# A nanobody against a heavy-metal-associated domain

The starting design was a 122-residue nanobody with no reliably defined position on its target, a heavy-metal-associated domain-containing protein from Bacillales.

Target sequence: MEKKLIIEGMTCDGCATKVLKNLQSIEGVTGVTVSRETNSAVISGENEVSDEAIHESLADVKYNVVEIEDR

Starting nanobody: QVQLVESGGGLVQAGASLRLSCAASGSLVNSDNSVMGWYRQAPGKQRELVAAIEDRYGSPNYADSVKGRFTISRDRAKNMVYLQMNSLKPEDTAVYYCNFLYFGSDEVYASWGQGTQVTVSS

All structures and binding effects described here were computed, and none has been checked by experiment. Each mutant carried one substitution in the nanobody and was compared with the running best, initially the starting design. Residues are numbered sequentially along each chain, without an antibody numbering scheme.

## Alanine 110 to tyrosine

Changing alanine 110 to tyrosine, in the nanobody's third complementarity-determining loop (CDR3), was predicted to be harmful. A methyl group gave way to a bulky phenolic ring, but neither design had a dependable placement, so no particular contact could be blamed.

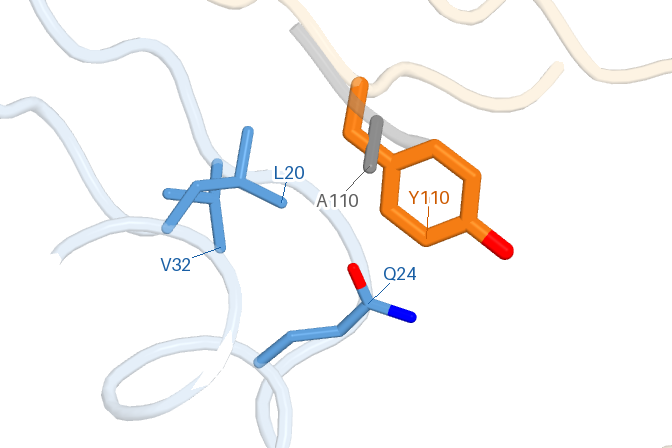
Alanine 110 to tyrosine near target Leu20, Gln24 and Val32, with the old side chain gray, the new one orange and target residues blue. Only one of the repeated predictions is pictured each time, with dashes for its possible hydrogen bonds; only those that persist from model to model count as bonds in the text.

## Aspartate 106 to glutamate

Substituting glutamate for aspartate 106 left predicted affinity about the same. The CDR3 side chain grew longer while keeping its negative charge, and the nanobody's position remained uncertain.

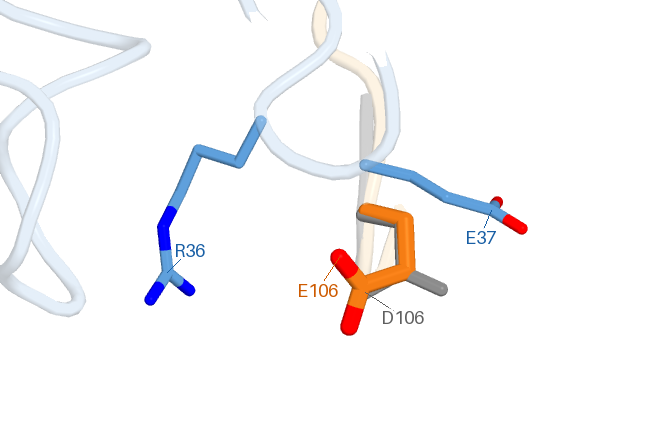
Aspartate 106 to glutamate, with target Arg36 and Glu37.

## Serine 105 to glutamate

The change from serine 105 to glutamate was predicted to be harmless. Replacing a small hydroxyl-bearing side chain with an acidic one added charge to CDR3 without establishing a definite interface.

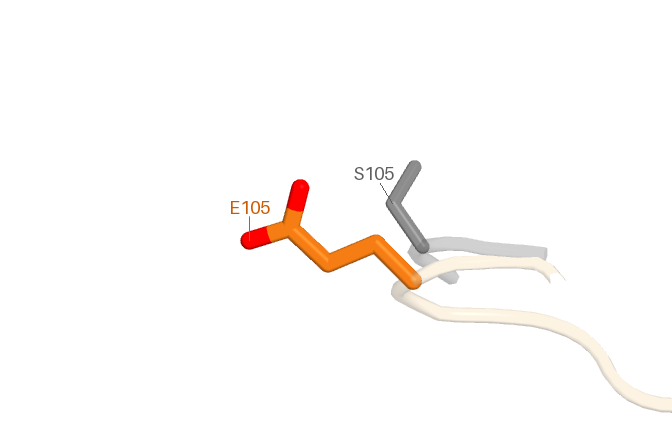
Serine 105 to glutamate, with no target residue near enough to be drawn.

## Tyrosine 109 to leucine

Predicted affinity hardly moved when tyrosine 109 was changed to leucine. This CDR3 position lost its ring and hydroxyl group, and the complex was still too poorly defined to show whether either had a role.

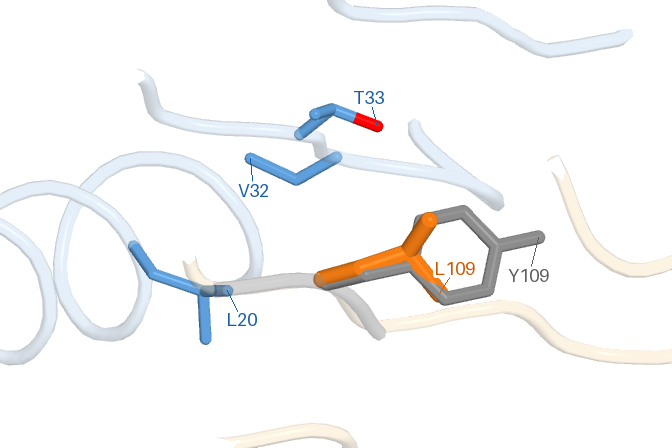
Tyrosine 109 to leucine, with target Leu20, Val32 and Thr33.

## Valine 108 to threonine

Converting valine 108 to threonine lowered predicted affinity. These side chains have similar shapes, but threonine carries a hydroxyl in place of a methyl. The result may have reflected a preference for nonpolar character at this point in CDR3, although neither model supplied trustworthy contacts.

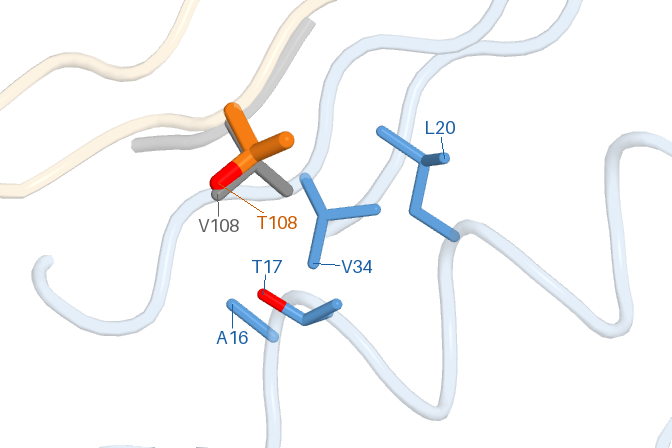
Valine 108 to threonine, with target Ala16, Thr17, Leu20 and Val34.

## Serine 111 to proline

Serine 111 to proline, at the end of CDR3, was predicted to be harmful. Proline restricts the backbone and removes its amide hydrogen, either of which might have disturbed the loop. With both designs uncertainly placed, the cause stayed unresolved.

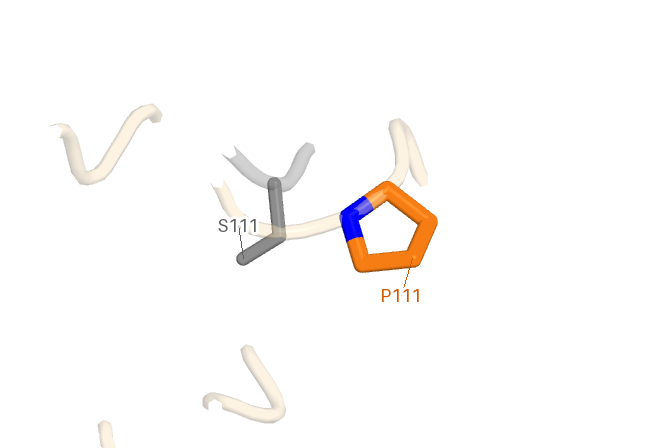
Serine 111 to proline, with the old nanobody superposed on the new pose and no target residue close enough to show.

## Aspartate 106 to tyrosine

Replacing aspartate 106 with tyrosine was predicted to be harmless. Exchanging the negative charge for an aromatic ring did no more to settle the complex than lengthening the acid had done.

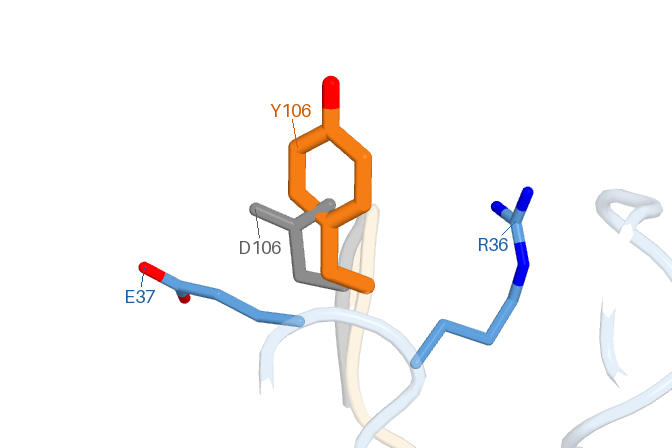
Aspartate 106 to tyrosine, with target Arg36 and Glu37.

## Phenylalanine 103 to tyrosine

With phenylalanine 103 changed to tyrosine, predicted affinity was essentially unaltered. The CDR3 ring gained a hydroxyl, but no credible binding arrangement emerged. The starting design was still the running best.

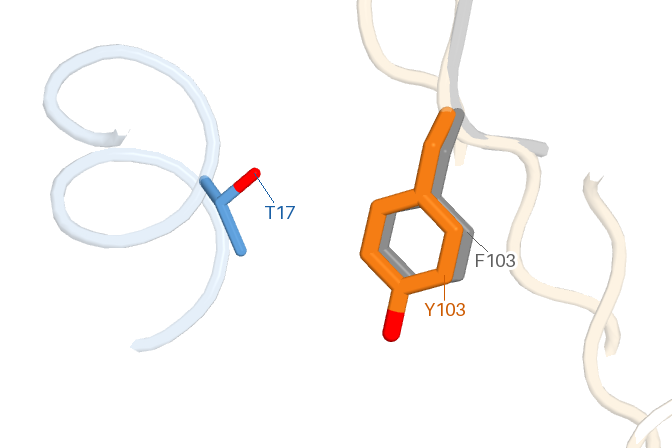
Phenylalanine 103 to tyrosine, with target Thr17.

## Leucine 101 to methionine

Changing leucine 101 to methionine gave a far higher predicted affinity, and this mutant became the running best. The nanobody now adopted a defined position, with CDR3 lying against a target helix and the neighboring strand.

Met101 itself only grazed the target's Gln24, too little to explain so large a gain. Its unbranched, flexible side chain may have let the loop settle into a suitable shape, but that was an inference. The substitution was carried forward.

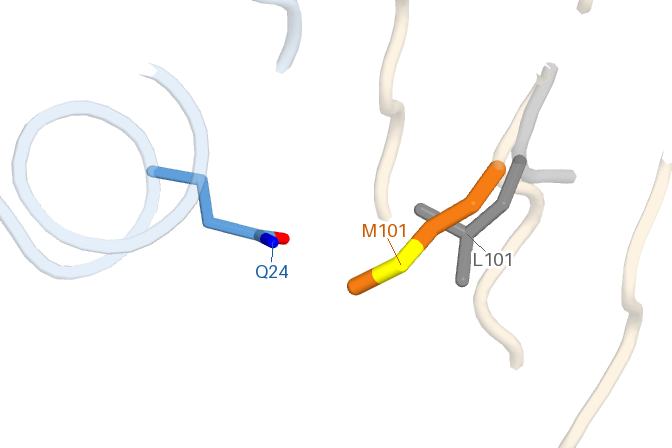
Leucine 101 to methionine, with target Gln24.

## Phenylalanine 103 to glutamine

On the Met101 background, phenylalanine 103 to glutamine was predicted to be very harmful. The phenyl ring had rested against Thr17 of the target helix, whereas glutamine made only glancing contact. Hydrogen bonds from nanobody Asn99 to target Gln24, and from nanobody Trp112 to the Gln24 backbone, also disappeared.

A new hydrogen bond between nanobody Gln114 and target Glu46 did not compensate. A flexible polar side chain was probably a poor replacement for the ring's broad nonpolar face.

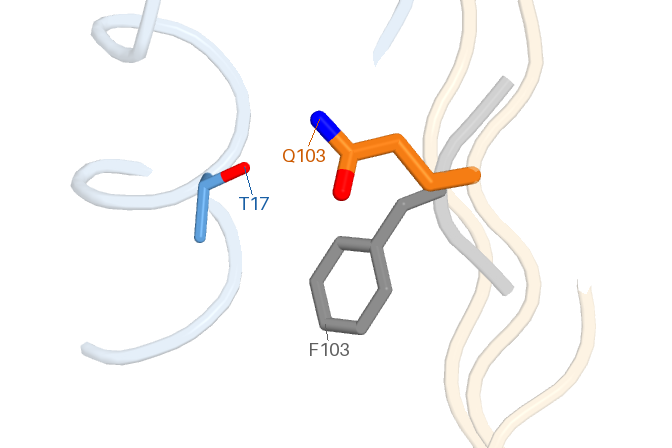
Phenylalanine 103 to glutamine, with target Thr17.

## Valine 108 to leucine

Valine 108 to leucine was predicted to be helpful. Valine had contacted target Ala16, Leu20 and Val34. Leucine kept Ala16 and Leu20, exchanged the Val34 packing for contact with Thr17, and preserved the main-chain hydrogen bond with Val34. The backbone of nanobody Ser105 also gained a hydrogen bond to target Arg36.

The longer nonpolar side chain apparently fitted the helix surface better. This mutant, carrying Met101 and Leu108, became the running best.

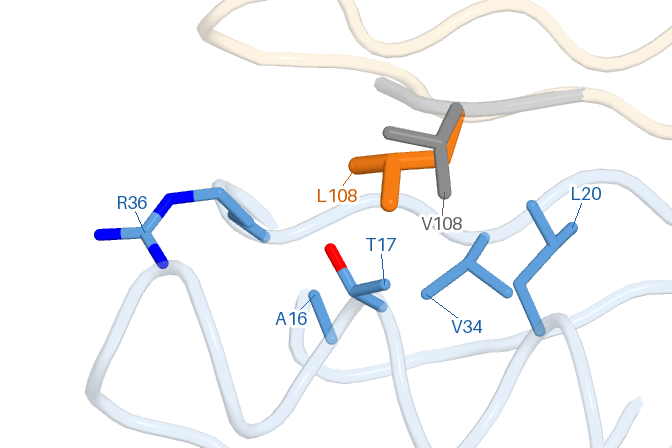
Valine 108 to leucine, with target Ala16, Thr17, Leu20, Val34 and Arg36.

## Alanine 110 to proline

Predicted affinity fell sharply when alanine 110 was changed to proline. Alanine had nestled against target Leu20 and Gln24 while its backbone hydrogen-bonded to that of Val32. The mutant lost its defined position altogether. Proline cannot donate a backbone hydrogen bond and fits poorly into paired strands, which plausibly disrupted the pairing with the target.

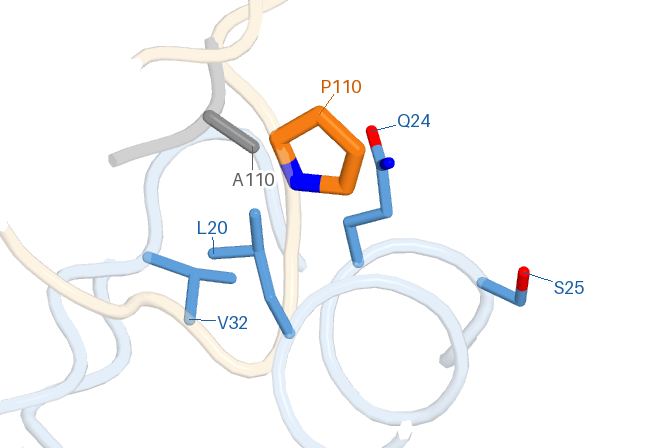
Alanine 110 to proline, with the mutant superposed on the earlier pose beside target Leu20, Gln24, Ser25 and Val32.

## Phenylalanine 103 to glycine

Phenylalanine 103 to glycine made predicted affinity much lower. In the running best, the ring lay across both Thr17 and Leu20 of the target, while glycine maintained no consistent contact. Removing the side chain probably uncovered this part of the helix, and may also have loosened the loop.

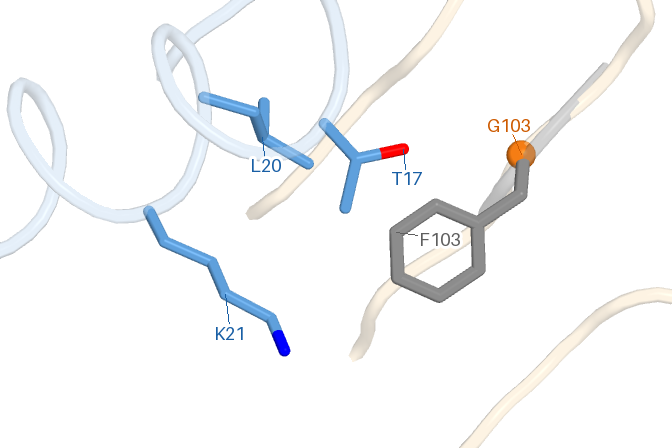
Phenylalanine 103 to glycine, with target Thr17, Leu20 and Lys21.

## Phenylalanine 103 to tryptophan

Enlarging phenylalanine 103 to tryptophan was predicted to be harmful. The indole retained contact with target Thr17 but lost Leu20. The penalty was smaller than with glycine, suggesting that an aromatic face was useful but that a six-membered ring fitted this surface better.

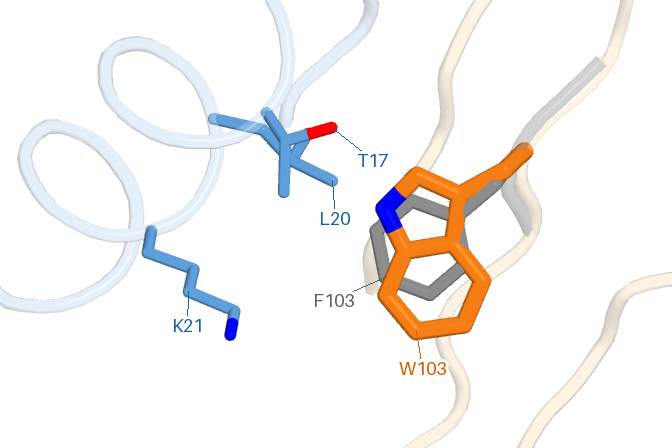
Phenylalanine 103 to tryptophan, with target Thr17, Leu20 and Lys21.

## Leucine 108 to tryptophan

The mutant with leucine 108 changed to tryptophan had a lower predicted affinity. Tryptophan kept leucine's contacts with target Ala16, Thr17 and Leu20 and the backbone bond with Val34. It also reached Asp13 and Arg36 and formed a hydrogen bond to Thr17.

However, the backbones of nanobody Ser105 and Asp106 lost their hydrogen bonds with Arg36. The large ring seemed to win its additional contacts at the expense of the adjacent loop's fit.

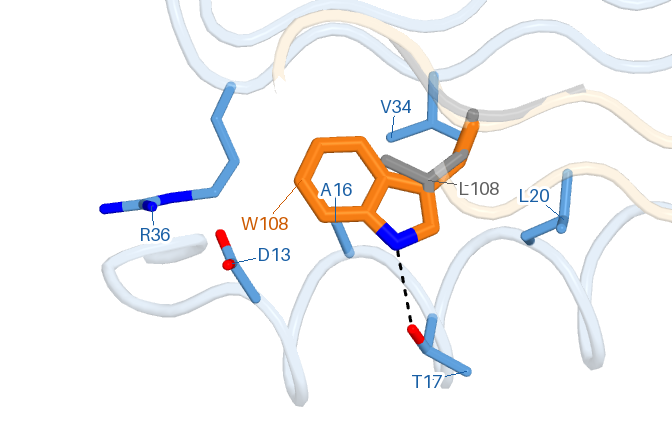
Leucine 108 to tryptophan, with target Asp13, Ala16, Thr17, Leu20, Val34 and Arg36.

## Alanine 110 to leucine

Alanine 110 to leucine was predicted to be strongly harmful. Like alanine, leucine contacted target Leu20 and Gln24 and kept the backbone bond with Val32. Yet nanobody Asn99 lost its hydrogen bond to Gln24, and Trp112 lost its bond to the Gln24 backbone.

Trp112 bonded to the Gln24 side chain instead, and nanobody Asp106 came against the similarly charged target Glu37. Extra bulk probably shifted the surrounding interface, a reading consistent with the earlier result for tyrosine.

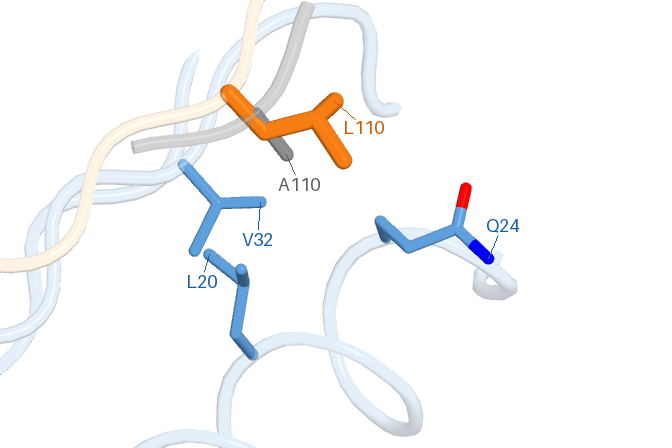
Alanine 110 to leucine, with target Leu20, Gln24 and Val32.

## The final design

The best design overall combined leucine 101 to methionine with valine 108 to leucine. Its predicted affinity was far higher than that of the starting design, although its modeled interface was only moderately certain.

Final nanobody: QVQLVESGGGLVQAGASLRLSCAASGSLVNSDNSVMGWYRQAPGKQRELVAAIEDRYGSPNYADSVKGRFTISRDRAKNMVYLQMNSLKPEDTAVYYCNFMYFGSDELYASWGQGTQVTVSS

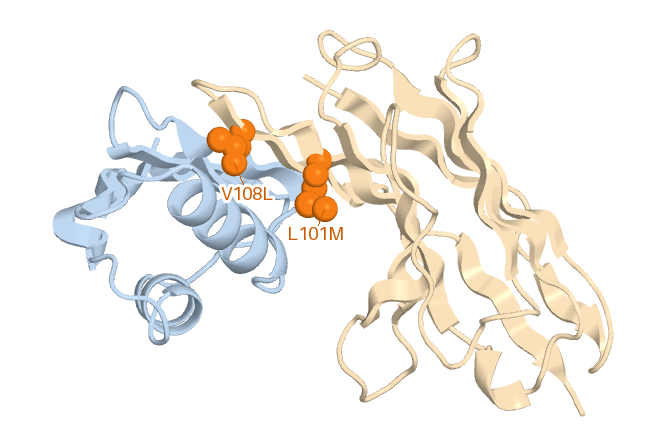
The whole final complex, with the target pale blue, the nanobody pale orange and the substituted side chains shown as orange spheres.

## What this target wants from a binder

The predictions favored a loop that paired with the target's exposed strand while covering the adjacent helix. The backbones of nanobody Leu108, Ala110 and framework Trp112 bonded to target Val34, Val32 and Thr30, respectively, and those of Ser105 and Asp106 engaged Arg36. Nanobody Glu107 lay against target Thr33, while Asn99 and Trp112 held target Gln24 through hydrogen bonds.

The preferred nanobody side chains were a phenyl ring at 103 over target Thr17 and Leu20, a medium-sized nonpolar leucine at 108 against Ala16, Thr17 and Leu20, and a small alanine at 110 beside Leu20 and Gln24. Methionine was favored at 101, probably for an indirect reason. The neutral results at 103, 105, 106 and 109 all preceded a defined interface, so they did not establish tolerance in the final complex, where nanobody Asp106 remained close to the like charge of target Glu37.

The models argued against proline at 110 or 111, added bulk at 110, threonine or tryptophan at 108, and glycine, glutamine or tryptophan at 103. Above all, they favored side chains sized to fit the helix while preserving the hydrogen bonds to the target's strand, Gln24 and Arg36.